The target is mouse glycine-N-acyltransferase-like protein 3 (Glyatl3): MLVLKCSTKLFILENMLKSHFPESLKVYGAVMNINRGNPFQKEVVLDSWPNFKVIITRREREAETDNLDHYTNAYAVFYKDIRAYQQLLEEHDVINWDQVFQIQGLQSELYAASKAVAKARLLDLDINLASFKAVHFSPVSSVPDHSFLTGPTPRLTYLSVSDADLLNRTWSRGGNQQCLRYLANLIACFPSVCVRDEKGNPVSWGITDQFATMCHGYTLPDHRRKGYSRLVALTLARKLQSRGFPSQGNVLDDNLASINLLKSVQAEFLPCRFHRLILTPAAFSRQAHL

The starting minibinder is: SEPIEVYVVVTLPDGRETEFVFEVSPEMSVREVLEMIAEFFALDPSKWRLTFDGEPLPLDQPLSDLGIEPGATLRIEFKE

This is the structural model for those sequences.
């Protein structure tokens, strides 16, 4: 196990990860953010350098201040050899298992291997798997025109940190204090696009997460079918692409509205799936009555 | 002072124009407004200029000194 801290080696790694797309995209996004001010206080763990078989991005241990914040305390994984992944996690303290956290990756064995590691370490965990379509935006060469908009001239801006409450209330997996702080931090640190009404309230938006993933695309029900979600998605994708980010996204199979939006903007559906594990120690489940 | 809203017209590569509303502060310099819009649309601000009523705006002056009022239409245009 080694923690890669050398800035020269981290930039080399960023370029090496491109040859492993799409599977390396989550780790790539995290490494890009590490190399660009490291706003989420993350570090890179490898089995070896330069001939690595496993890469894991994690938060620095000192930054893990809330054991319930699985949104922020998320690990991204890329492996060339699943046995090397299992061995690294079994033999070393790579993961802080004494919290609620996530493991994210674009490789199909991730769930089974992570479950096997937990069993081998005699951990009593609940592991919730969600699986998503993975997408990548085609190059966006121009500012979106308004030929697809129906309604008033759009009031384009960024989200502000104070808008995190609205995002927290409108997201089906939000509505808690950890999510509120997480969304505020995403807005503060990463690109966003927002359409506001004449009173200044957000009515359509999209943000970027710590893995450079476009996420939380949403349009308020009364403002739908005006072209706002398409405008937001294309504008955000262009902003990310201009900064060298992969402009990637994830969508659940049953989210037909988002799938249709992605098809309408000719986003490319990747030949892999995104896997998100939420790992909850049994001790934390019993604390849910607090 | 209070933010104002301005219309910003962007000329697309095919010659069509698109229009958006941006919120700006009257105390912002033309340079700051240009950089905000350029950053938002991923444009190189050194290659673009803001115009008002067909005239290039001086970069180092605040909007309030230039007669830019709420509802004004600005254009972002390629330099040469």
């Amino acid at each position: 196990m080694l923690v890669l801290k050398c800035s020269t080696k981290l930039f080399i790694l960023e370029n090496m990860l491109k040859s492993h797309f799409p599977e390396s995209l989550k780790v790539y996004g995290a490494v890009m953010n590490i190399n660009r001010g490291n706003p989420f206080q993350k570090e890179v763990v490898l089995d070896s350098w330069p001939n690595f078989k496993v890469i894991i991005t994690r938060r620095e241990r000192e930054a893990e201040t809330d054991n319930l914040d699985h949104y922020t305390n998320a690990y991204a994984v890329f492996y060339k050899d699943i046995r090397a992944y299992q061995q690294l996690l079994e033999e070393h303290d790579v993961i802080n298992w004494d919290q609620v956290f996530q493991i994210q990756g674009l490789q199909s064995e991730l769930y089974a291997a992570s479950k096997a590691v937990a069993k081998a370490r005699l951990l009593d965990l609940d592991i919730n798997l969600a699986s998503f379509k993975a997408v990548h935006f085609s190059p966006v060469s121009s500012v979106p025109d308004h030929s697809f908009l129906t309604g008033p001239t759009p009031r384009l801006t960024y989200l502000s940190v104070s808008d995190a409450d609205l995002l927290n209330r409108t997201w089906s997996r939000g509505g808690n204090q950890q999510c509120l702080r997480y969304l505020a931090n995403l807005i503060a640190c990463f690109p966003s696009v927002c359409v506001r009404d004449e009173k200044g309230n957000p009515v359509s938006w999209g943000i970027t997460d710590q893995f450079a993933t476009m996420c939380h695309g949403y349009t308020l029900p009364d403002h739908r079918r005006k072209g706002y979600s398409r405008l937001v998605a294309l504008t955000l994708a262009r902003k990310l692409q201009s900064r060298g980010f992969p402009s990637q996204g994830n969508v659940l199979d049953d989210n037909l509205a988002s799938i249709n939006l992605l098809k309408s903007v000719q986003a490319e559906f990747l030949p892999c799936r995104f896997h998100r594990l939420i790992l909850t120690p049994a001790a934390f489940s019993r604390q849910a009555h607090l | 002072s209070e933010p104002i809203e301005v219309y910003v017209v962007v000329t697309l590569p095919d010659g069509r124009e698109t229009e958006f509303v941006f919120e700006v502060s009257p105390e912002m310099s033309v340079r700051e407004v240009l950089e905000m819009i350029a950053e938002f649309f991923a444009l190189d601000p050194s290659k673009w200029r803001l115009t008002f009523d067909g005239e290039p705006l001086p970069l180092d002056q605040p909007l309030s000194d230039l007669g830019i009022e709420p509802g004004a239409t600005l254009r972002i245009e390629f330099k040469e």

All structures and binding effects here are computed rather than measured, and may be mistaken.

What happens if the binder takes Y7S and F20R together, when Y7 rests on the target's T153 and F20 sits among its V143, P154, L156 and L231? Predicted affinity falls steeply, and the starting design remains the incumbent. The candidate cannot be placed reliably on the target. A charged arginine probably suits that nonpolar patch poorly, though this pair cannot separate the two changes.

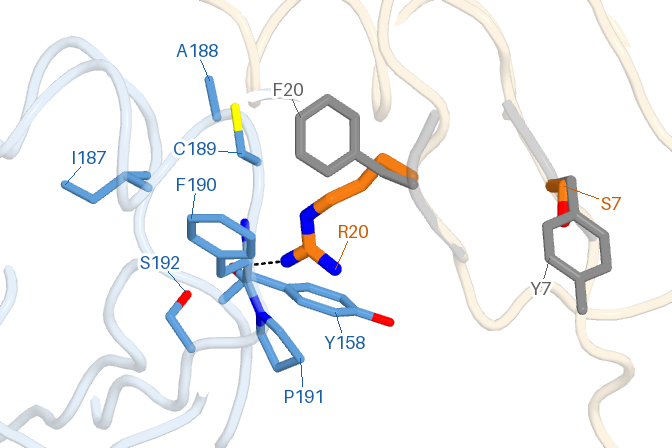
F20R and Y7S are shown with the old binder laid onto the new pose, old side chains in gray, new ones in orange, and target residues, including Y158, F190 and P191, in blue. Here and below, any dashes link polar atoms that lie close in one sampled model; some don't hold up in repeat predictions, and the text doesn't count them.

How about V21I with A42G? The binder's V21, on strand 2, touches target T153 and R155 and makes backbone hydrogen bonds with P154 and L156. Its loop residue A42 leans on target R238 and hydrogen-bonds to it through the backbone. This candidate comes out ahead in the prediction and becomes the incumbent. I21 keeps the valine's contacts, while G42 only grazes target R238, K239 and S242. Isoleucine may cover the surface more fully, or glycine may relax the loop.

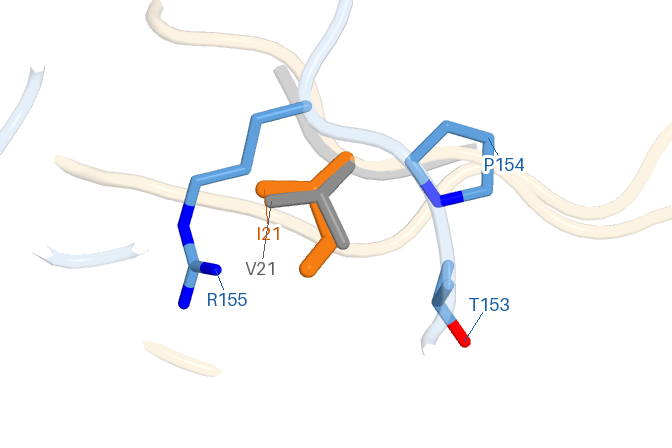
V21I is shown beside target T153, P154 and R155.

Where do P13V and F20S lead, given that the binder's loop proline touches target V143 and F20 now lies against target H146, P154, L156 and L231? Computed binding goes down sharply, and neither change is kept. No dependable bound arrangement emerges. Losing the ring at position 20 is again a suspect, since serine is small and polar, but replacing the proline could also matter.

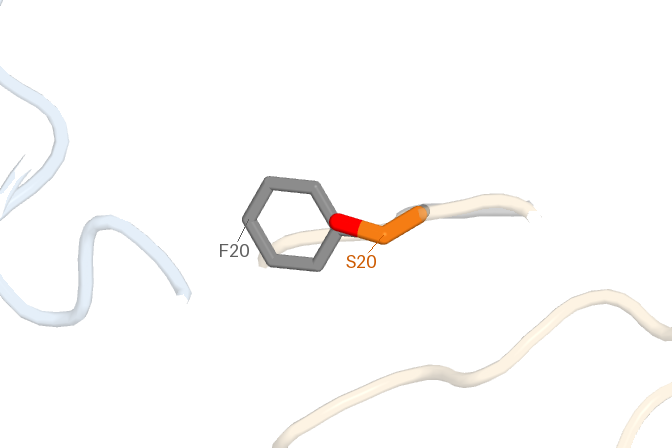
F20S is shown with the old binder laid onto the new pose and no target residues drawn.

What if one side chain shrinks and another grows, as in L12V with M36F? On the binder's strand 1, L12 contacts target V143 and D145, while M36, on helix 1, just brushes target Y158. Predicted affinity rises, and both changes carry forward. V12 retains only V143, and F36 now packs against Y158. Contact between these aromatic side chains is a plausible source of the gain, although neither change is tested alone.

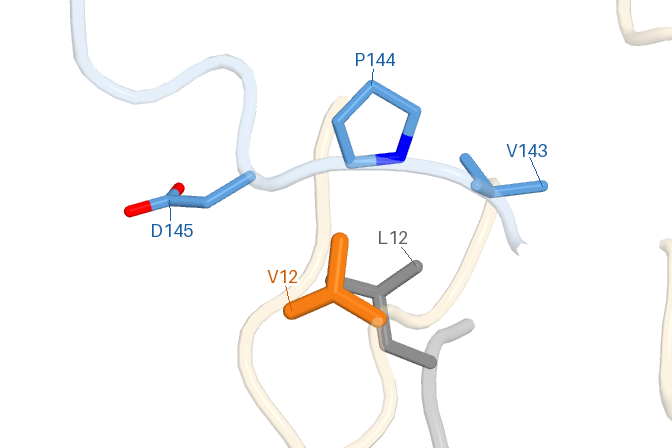
L12V appears with target V143, P144 and D145.

What does Y7S do by itself, removing the binder ring that rests on target T153? Computed binding is about the same, so the incumbent stays. S7 has no lasting contact, while binder V10, L43 and W48 pick up target P144, S142 and V143, respectively. The tyrosine seems dispensable, which points to F20R as the likelier cause of the first candidate's loss.

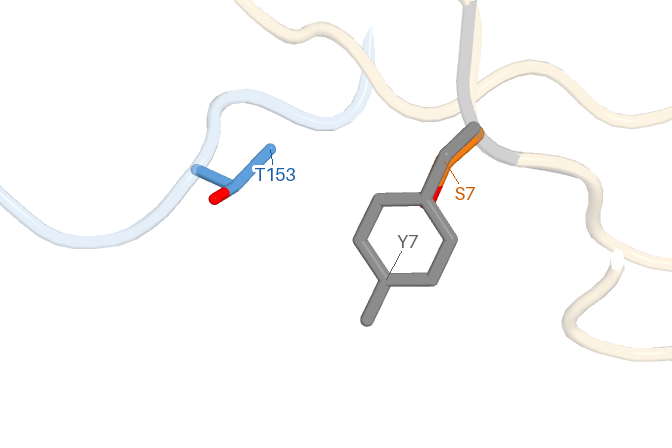
Y7S is shown with target T153.

How does a larger ring fare in F22W, where the binder's strand 2 meets target L156? The candidate comes out behind in the prediction and is set aside. W22 still touches L156. Elsewhere, binder E39 loses its salt bridge to target R243, while new contacts include a backbone hydrogen bond from binder F40 to target K239. The extra bulk may shift the helix, but the contacts give no clear explanation.

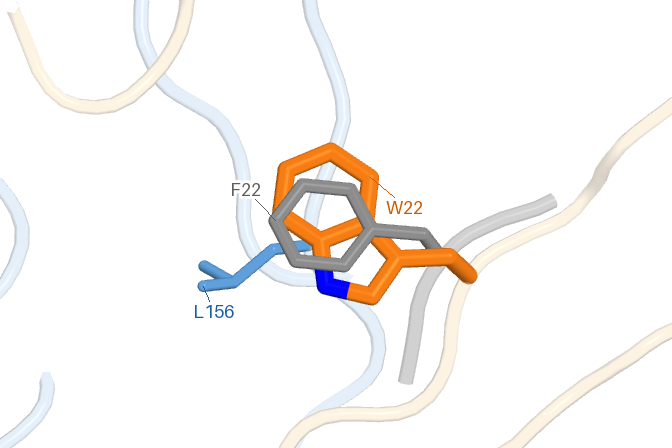
F22W is shown next to target L156.

What should we expect from V10M, which lengthens a binder side chain on strand 1 that touches target V143? Computed binding goes up, making this the incumbent. M10 lies against target P144 and H146, binder W48 also gains P144, and binder Y7 leaves target T153. Flexible, nonpolar methionine probably fits along this target loop better than the short, branched valine.

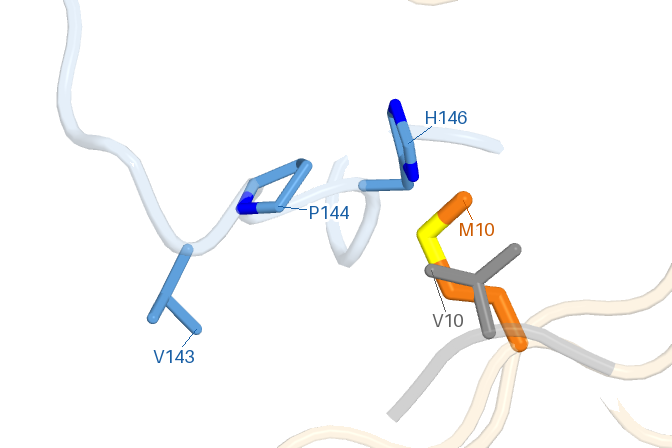
V10M appears with target V143, P144 and H146.

And F40Q, at a binder helix position that contacts target L156, T157, Y158, V193 and T235? Predicted affinity falls, so F40 stays. Glutamine holds only Y158. Binder I21 also loses its backbone hydrogen bond to target L156, and binder F36 comes off Y158. A polar amide apparently cannot fill this largely nonpolar site as the ring does, and neighboring contacts may depend on that fit.

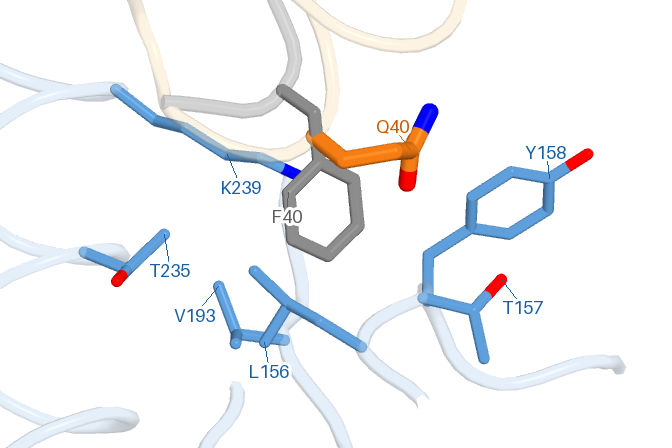
F40Q is shown among target L156, T157, Y158, V193, T235 and K239.

What comes of pairing F20Y with F78L? Binder F20 nestles among target H146, L149, P154, L156 and L231, while F78, on strand 4, scarcely reaches target V143. The candidate finishes about level in the prediction and is not adopted. Y20 hydrogen-bonds to H146 and keeps L156, and L78 remains marginal. The new bond may compensate for lost packing, though the two changes could also offset each other.

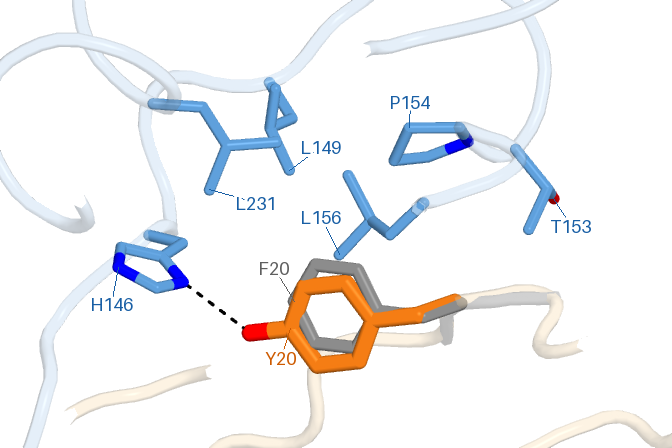
F20Y appears with target H146, L149, T153, P154, L156 and L231.

How does the interface respond to M10D and E19S, when binder M10 rests on target P144 and H146, and binder E19 touches and hydrogen-bonds to target T153? Computed binding goes down, and the incumbent holds. D10 hydrogen-bonds to H146 but gives up the packing, S19 only skims target T153 and P154, and binder R16 loses its salt bridge to target D145. A negative charge near D145 may be unwelcome, but the lost bond to T153 could count too.

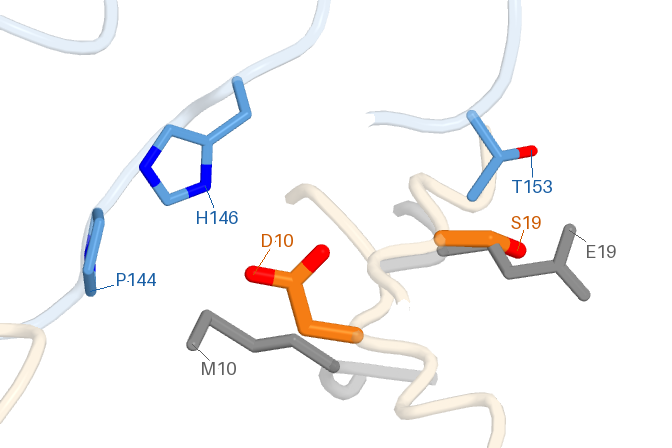
M10D and E19S are shown with target P144, H146 and T153.

What about F78W alone, enlarging the binder ring that lies just at the edge of target V143? Predicted affinity rises slightly, and the change is kept. W78 now settles against V143, so its longer reach may add a little nonpolar contact.

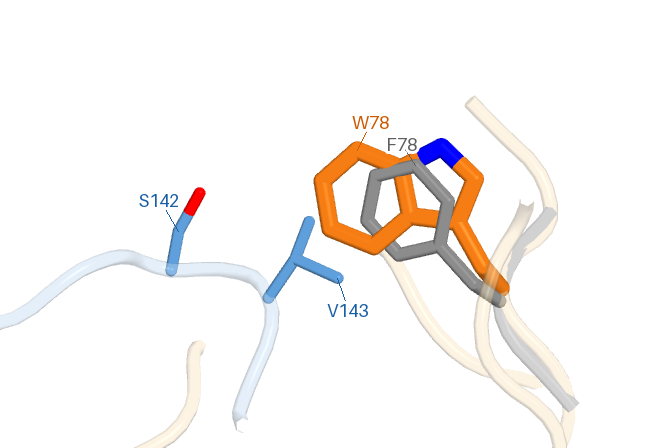
F78W is shown beside target S142 and V143.

What then of W78H, which swaps that binder tryptophan on target V143 for a smaller, more polar ring? Computed binding hardly moves, and W78 remains. H78 makes only glancing contact with target S142 and V143, suggesting that packing here is worth little.

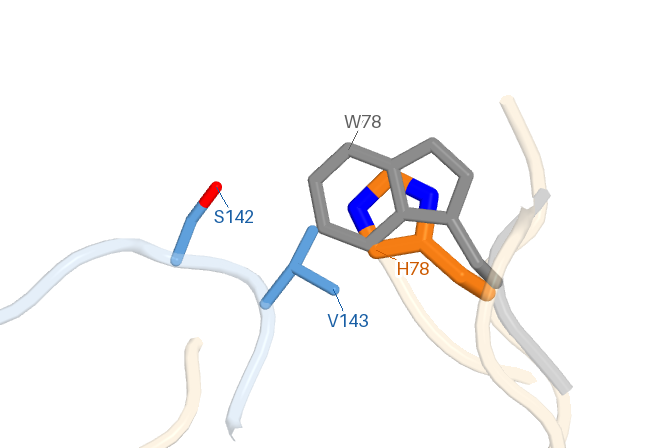
W78H is shown beside target S142 and V143.

What is the effect of E5N, where the binder's strand 1 glutamate forms a salt bridge with target R155? The candidate comes out far behind in the prediction, and E5 is retained. N5 hardly reaches R155, and binder L43 leaves target R238, although binder Y7 and F41 gain target T153 and T235, respectively. Shorter and uncharged, asparagine cannot reproduce the charge pairing, which likely explains the loss.

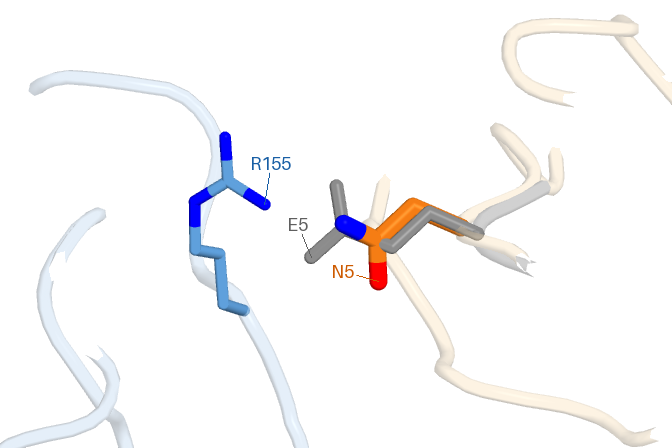
E5N appears with target R155.

How do T18S and F40I play out, each preserving its side chain's general polarity? Binder T18, on strand 2, touches target H146, and F40 spans target L156, T157, Y158, V193 and T235. Predicted affinity falls, and both changes are dropped. S18 keeps H146 and adds a hydrogen bond to it, but I40 misses V193 and T235, and binder F22 loses L156. Together with F40Q, this suggests that position 40 needs reach as well as nonpolar character, though T18S may contribute.

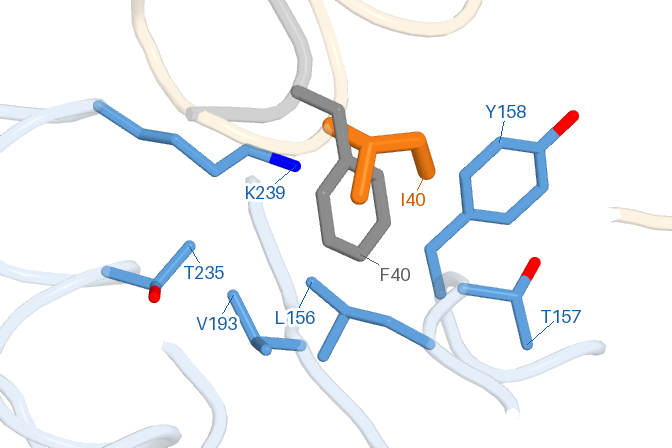
F40I is shown among target L156, T157, Y158, V193, T235 and K239.

The best design of the series carries V10M, L12V, V21I, M36F, A42G and F78W. It comes out far ahead of the start in the prediction, with a confidently modelled interface.

Its sequence is: SEPIEVYVVMTVPDGRETEFIFEVSPEMSVREVLEFIAEFFGLDPSKWRLTFDGEPLPLDQPLSDLGIEPGATLRIEWKE

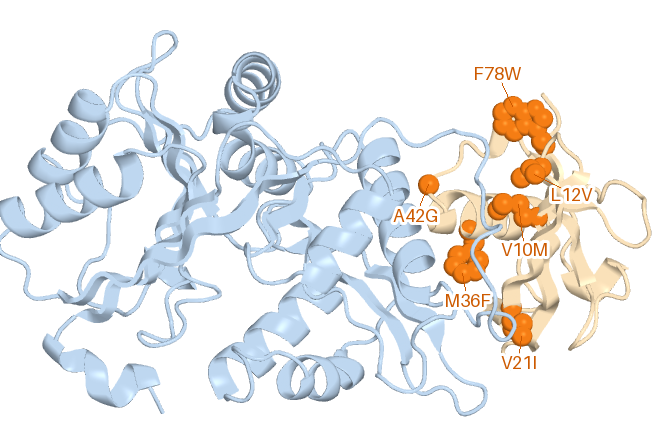
The whole final complex shows the target in pale blue and the binder in pale orange, with side chains that differ from the start as orange spheres.

So what does this target want from a binder? The predictions favor a strand that pairs through the backbone of position 21 with target P154 and L156, supported by aromatic side chains at binder positions 20 and 40. Phenylalanine suits both, and tyrosine appears tolerable at 20. They also strongly favor glutamate over asparagine at binder position 5, opposite target R155.

Around that core, they favor methionine at binder position 10, against target P144. Binder V12 with F36, and I21 with G42, are supported only as pairs, while positions 7 and 78 seem forgiving. The choices to avoid in the binder, as modelled, are losing the charge at 5, tryptophan at 22 and glutamine at 40. Paired changes also cast doubt on arginine or serine at 20, aspartate at 10 and isoleucine at 40.